Interviewer: The target is the malonate decarboxylase acyl carrier protein from Acinetobacter: MEILKFEFAAGSRPTKKALVGCVGSGDLEILMQPSQTEKMSIHVVTSVDGSSKRWENLFERMFSEQELPAVHIDIHDFGATPGVVRLRLEQAFEEVNGG

The starting design is a nanobody: QLQLVESGGGLVQPGGSLRLSCEASGFTISTNNMGWYRQAPGKQRELVAFINKRGNILYADSVKGRFTISRDNAKNTVYLQMNSLRPEDTAIYYCAKTRIIVRVDGGDPDAYWGKGTPVTVSS

Predicted starting complex, target first:
Amino acid sequence: MEILKFEFAAGSRPTKKALVGCVGSGDLEILMQPSQTEKMSIHVVTSVDGSSKRWENLFERMFSEQELPAVHIDIHDFGATPGVVRLRLEQAFEEVNGG
Amino acid sequence: QLQLVESGGGLVQPGGSLRLSCEASGFTISTNNMGWYRQAPGKQRELVAFINKRGNILYADSVKGRFTISRDNAKNTVYLQMNSLRPEDTAIYYCAKTRIIVRVDGGDPDAYWGKGTPVTVSS
Repeated sequence: MEILKFEFAAGSRPTKKALVGCVGSGDLEILMQPSQTEKMSIHVVTSVDGSSKRWENLFERMFSEQELPAVHIDIHDFGATPGVVRLRLEQAFEEVNGG
Repeated sequence: QLQLVESGGGLVQPGGSLRLSCEASGFTISTNNMGWYRQAPGKQRELVAFINKRGNILYADSVKGRFTISRDNAKNTVYLQMNSLRPEDTAIYYCAKTRIIVRVDGGDPDAYWGKGTPVTVSS
């Protein structure tokens, strides 16, 4: 089990929070909350050791071309594929923006 | 052919000010993520200030309120205005063309680094 931390410059702070996903093999749970700071931060607790670079590459691909909200994101990962991670993050972003 | 040329470093007294410049060539700063990092002898390189391509800015807590990152798109140059300088700001300051992640746990982000400009804050 590893804990990974990532930080990003962010724009506006949303007012809503989101909880998406579920505890189960091949899925993940994401809690996304408005940040007290002016950044986006991600904490990943993963059952897959040595995966830091995979998370870095995923976040780089996913976040390069979009506005990032000022939120703190807690991820509990149970071996989710990159596609599942992307899906759950997109769901959370939509919810915090009122969607 | 990508180049980052830092300038403006030097020796300054505590409480003083310096303005660092980073002139970029081979790419356009306004469509890229740019940052200033610093490294004191024997320490890990750390984020100082970051501006992403959308204009969002992030400062390290230790410099917030004293340092200002800005850019002049016409000159393709990124600046770091450093005010109220302290001895602990002594370091080599690096301009960087970075990725969207400004910090990973325990390490530097993937980036193209300039050669650095030394800053010494001492009486």

How does it sit on the target?

Designer: Numbering runs sequentially along each chain, not by an antibody scheme. In CDR3, V102, R103 and D105 form backbone hydrogen bonds with a target strand at K5 and E7. Binder I100 and I101 lie between that strand and the helix bearing target E56 and E60, while binder R99 makes a salt bridge to E60. CDR2 covers target A9, and its K53 and R54 pair with E65 and E67 in a target loop. All structures and binding effects here are predictions, so experiments might show something different.

Interviewer: What does I100P+I101V do?

Designer: This variant is predicted to bind much more weakly. The isoleucines contact target F6, F8, E56, E60 and F63, and without them no reliable pose emerges. Proline may distort a backbone that hydrogen bonds to target E60, but the two mutations are not separated.

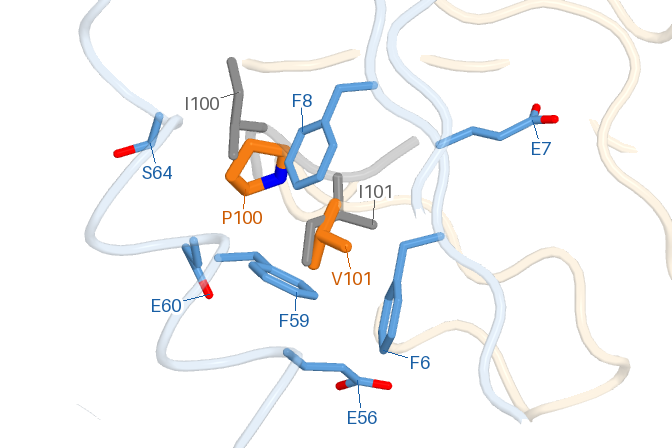
I100P+I101V near target F6, F8, E56 and E60, with old side chains gray, new ones orange and target residues blue. Each close-up shows one of several predicted models, with close polar atoms joined by dashes; the description keeps to bonds found in a majority of the models.

Interviewer: And N56Q+R99A?

Designer: It too is predicted to bind far more weakly. Binder N56 rests on target A9 and A10, and R99 pairs with target E60. The variant cannot be placed with confidence, and either mutation could be responsible.

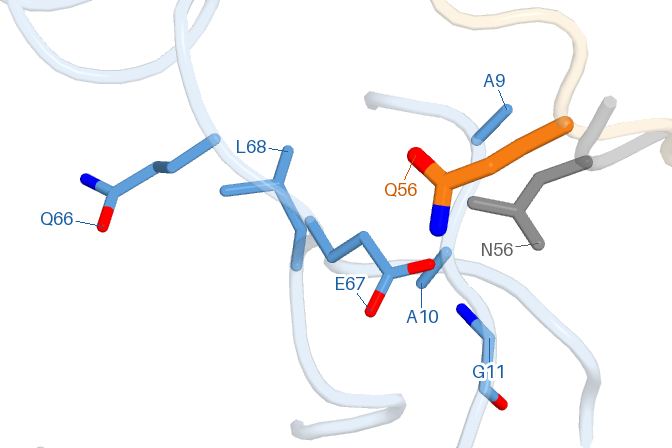
N56Q beside target A9, A10 and E67.

Interviewer: What about I57P?

Designer: Again the nanobody is predicted to bind much more weakly. Its I57 only grazes target E38, so contacts do not explain why the pose becomes uncertain.

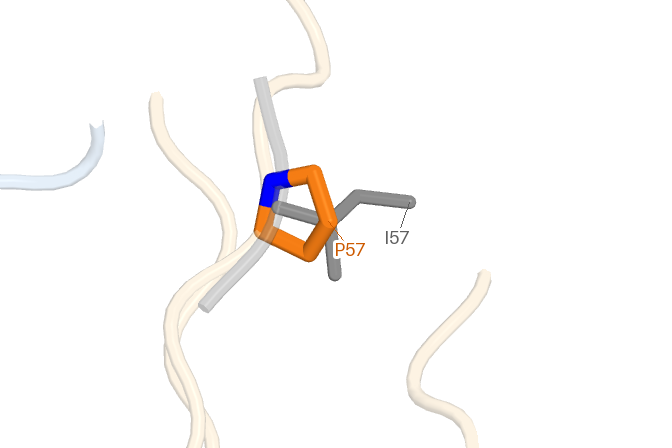
I57P, with no target residue near enough to draw.

Interviewer: How does I100A fare?

Designer: It is predicted to bind more tightly and becomes the parent sequence. Alanine keeps the contact with target F8 and the backbone bond to E60, and touches S64 in place of F63. Binder R99 and R103 gain salt bridges to target E56 while losing contacts with E60 and E7. A smaller side chain may let the loop settle against the helix.

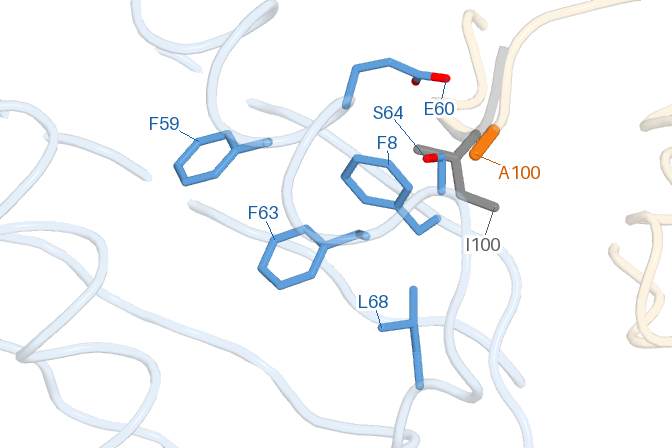
I100A among target F8, E60, F63 and S64.

Interviewer: What happens with N56Y+R99Y?

Designer: The pair is predicted to bind far more weakly. In the parent sequence, N56 hydrogen bonds to target E67 and R99 pairs with target E56. The tyrosines give no dependable pose, perhaps through added bulk or lost charge.

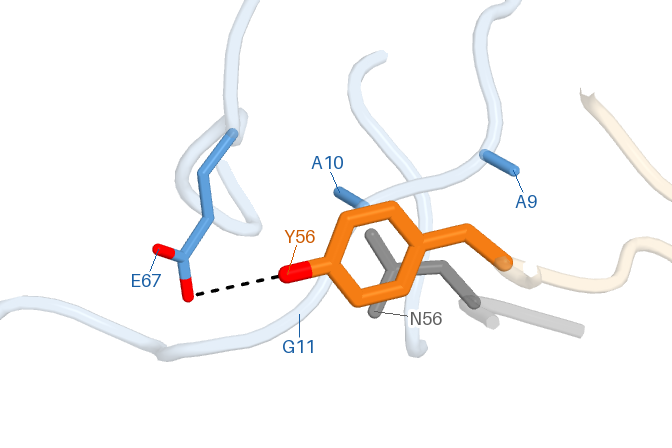
N56Y near target A9, A10 and E67.

Interviewer: And A100L?

Designer: With leucine, the design is predicted to bind much more weakly. Like isoleucine, it reaches target F63, and it gives up S64. I infer that this spot suits a small side chain better than a large hydrophobic one.

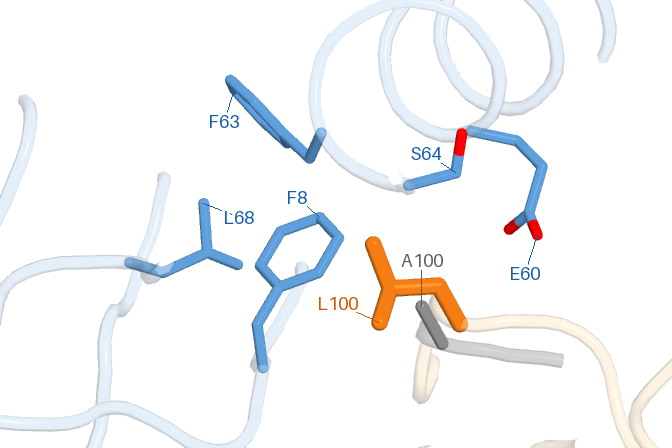
A100L among target F8, E60, F63 and S64.

Interviewer: What comes of I101Y+R103K?

Designer: It is predicted to bind about as tightly, so the parent sequence stays. Tyrosine keeps the packing against target F6 and F8 and adds a hydrogen bond to E56. Lysine preserves the salt bridge to that glutamate, though binder R99 loses its own. The mutations may each be neutral or may cancel out.

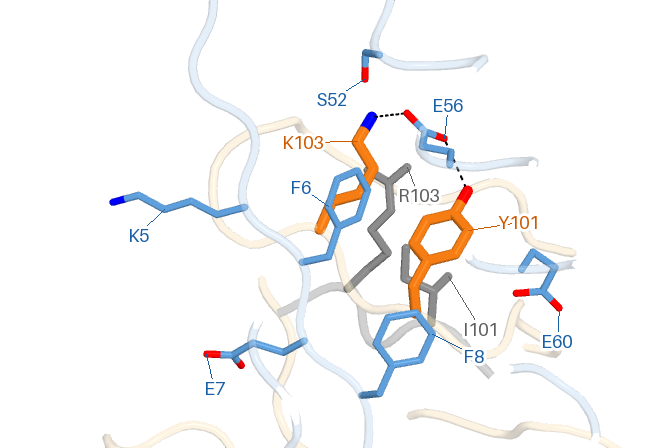
I101Y+R103K beside target F6, F8, E56 and E60.

Interviewer: How about R99S?

Designer: This one is predicted to bind more weakly. Arginine pairs with target E56 and lies against E60, whereas serine hardly reaches E60. The acidic face of the helix seems to favor a long, positive side chain.

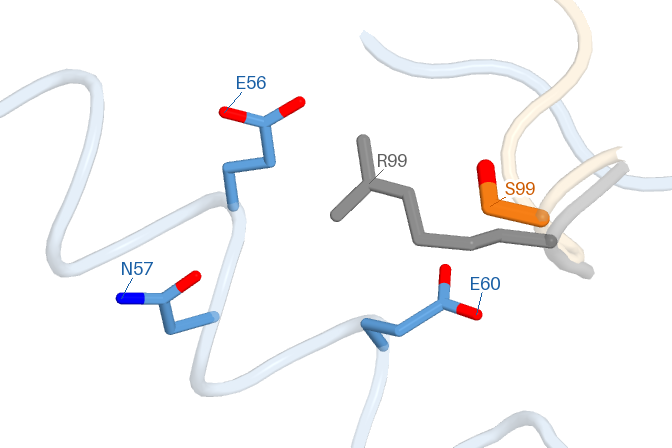
R99S facing target E56, N57 and E60.

Interviewer: And R54S, in CDR2?

Designer: It is also predicted to bind more weakly. Arginine lies along target Q66 and E67 and hydrogen bonds to the backbone of E65. Serine offers a hydrogen bond to E67, which apparently cannot replace that broader contact.

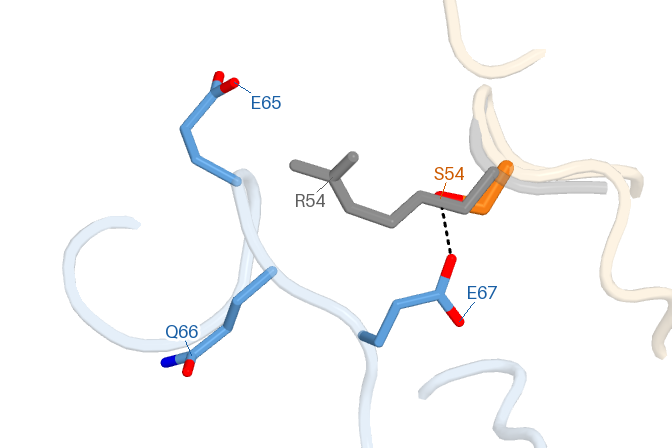
R54S beside target E65, Q66 and E67.

Interviewer: What does I101F do?

Designer: The variant is predicted to bind more tightly, and I101F joins I100A in the parent sequence. Phenylalanine meets the same target residues, F6, F8 and E56, without the backbone bond to E60. Its ring probably fills the space beside the target's aromatic rings better. Binder D105 also gains contacts with target L4 and the backbone of K5.

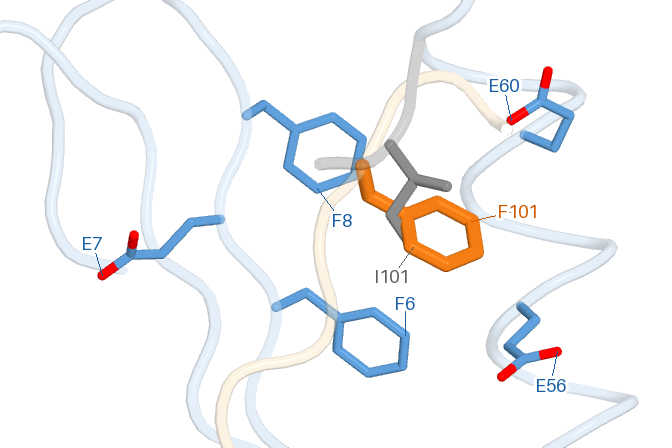
I101F among target F6, F8 and E56.

Interviewer: What about F101Y+D105Q?

Designer: That combination is predicted to bind far more weakly. Tyrosine retains the ring's packing and hydrogen bonds to target E56, while glutamine leaves target L4 and K5 for the backbone of I3. Since tyrosine is tolerated in the earlier pair, I suspect D105Q, though this variant does not isolate it.

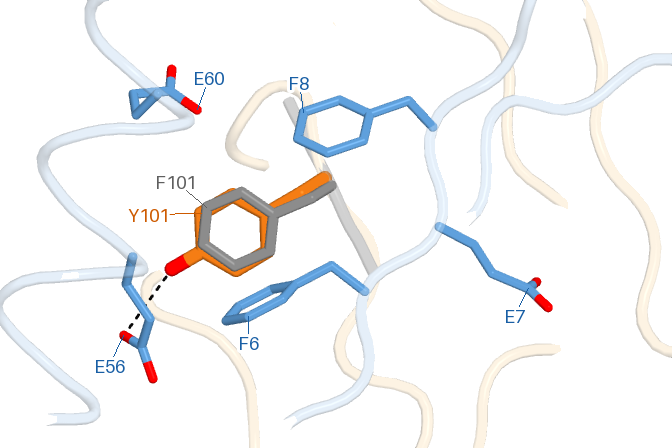
F101Y near target F6, F8 and E56.

Interviewer: And N52D?

Designer: Predicted binding is essentially unchanged, and the mutation is not kept. Either side chain only brushes target A9, so the new charge probably has little to act on.

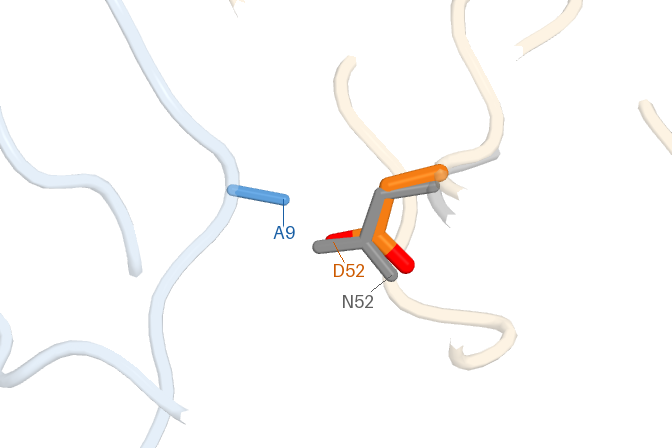
N52D beside target A9.

Interviewer: How does R103H fare?

Designer: With histidine, the nanobody is predicted to bind much more weakly. Contact with target F6 remains, but the salt bridge to E56 becomes a hydrogen bond, and binder D105 loses target L4 and K5. Histidine is mostly uncharged, and lysine is tolerated alongside I101Y, so positive charge seems to matter here.

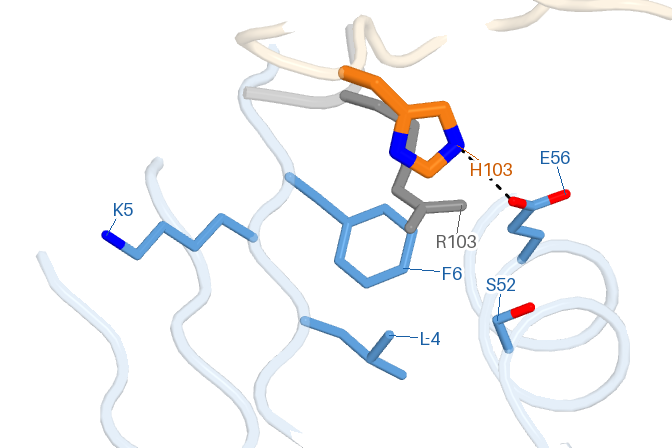
R103H near target K5, F6 and E56.

Interviewer: What happens with D105M?

Designer: It is predicted to bind far more weakly. Aspartate sits against target L4 and K5 and hydrogen bonds to the K5 backbone, while methionine makes no lasting contact. Losing a short hydrogen bond acceptor may loosen this end of CDR3.

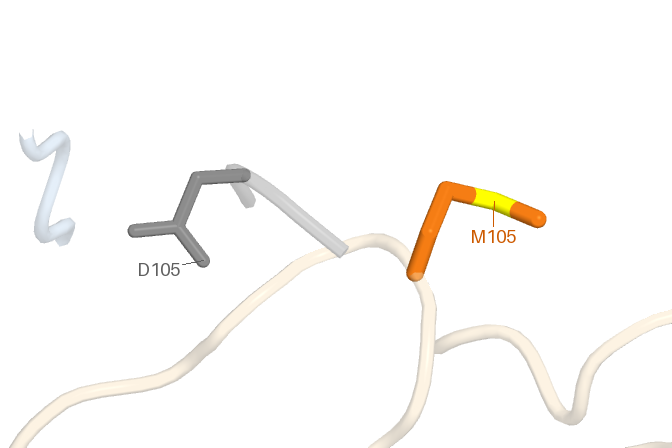
D105M, with the old binder laid onto the new pose and no target residue near enough to draw.

Interviewer: And F50W+I57P?

Designer: This variant is predicted to bind more tightly, and both mutations enter the parent sequence. Tryptophan touches target A9 less than phenylalanine does, and binder position 57 only skims it before and after, so local contacts offer no explanation. Farther away, binder R99 regains its salt bridge to target E56. I57P alone fares badly in the starting design, and the difference could come from W50 or from the changed CDR3.

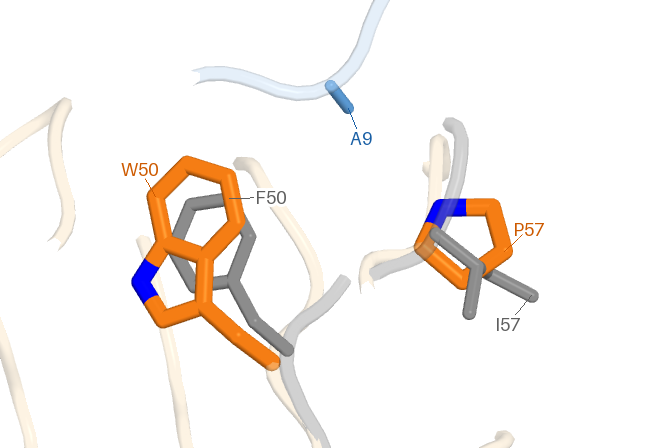
F50W+I57P near target A9.

Interviewer: What does L58F+R99K do?

Designer: The result is predicted to bind much more weakly. Binder position 58 keeps target E7 but trades F8 and A9 for K39. Lysine merely rests on target E60, where arginine makes salt bridges to E56 and E60 and a hydrogen bond to N57. Charge alone may not replace arginine's branched tip, but either mutation could carry the cost.

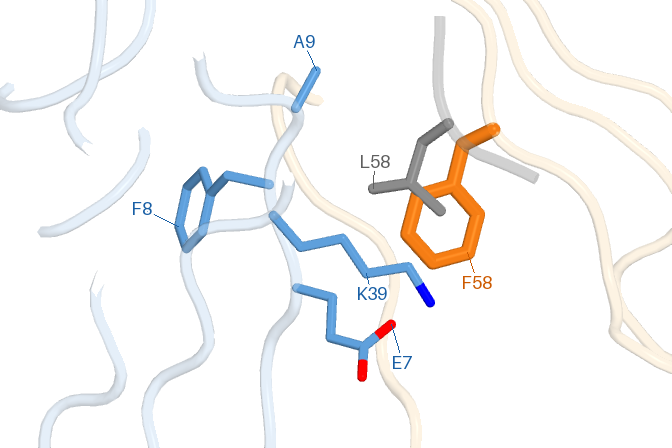
L58F beside target E7, F8, A9 and K39.

Interviewer: How about D105L?

Designer: It is predicted to bind far more weakly. Leucine loses the hold on target L4 and K5 and finds no stable replacement. It resembles aspartate in shape, which suggests that the polar group is what counts.

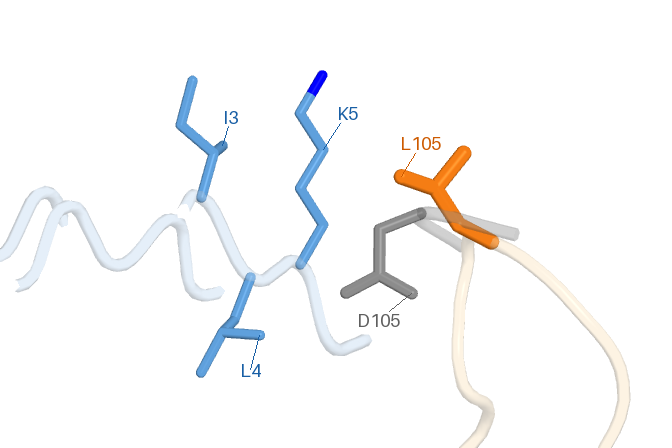
D105L near target I3, L4 and K5.

Interviewer: Which design comes out best overall?

Designer: The one carrying F50W+I57P+I100A+I101F, which is predicted to bind much more tightly than the start. Its sequence is: QLQLVESGGGLVQPGGSLRLSCEASGFTISTNNMGWYRQAPGKQRELVAWINKRGNPLYADSVKGRFTISRDNAKNTVYLQMNSLRPEDTAIYYCAKTRAFVRVDGGDPDAYWGKGTPVTVSS

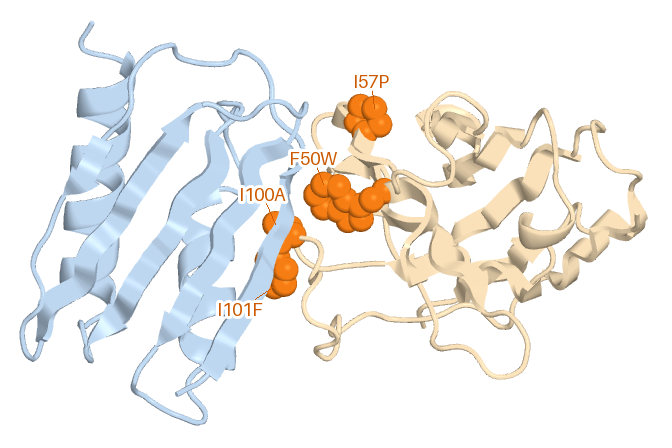
The whole final complex, with the target pale blue, the binder pale orange and side chains that differ from the start as orange spheres.

Interviewer: So what does this target want from a binder?

Designer: The predictions favor a CDR3 that pairs its backbone with the target strand at K5 and E7, here through V102 and V104. They favor a small residue at binder position 100, a phenylalanine at 101 against target F6 and F8, and an aspartate at 105 to hold the target's K5 backbone.

Around that core, they favor arginines facing acidic patches: binder R99 and R103 toward the helix with target E56 and E60, and binder R54 toward target E67. Binder W50 and P57 are supported only as a pair.

The changes to avoid, by these predictions, are bulky aliphatic side chains at binder position 100, hydrophobic ones at 105, and shorter, uncharged replacements for those arginines.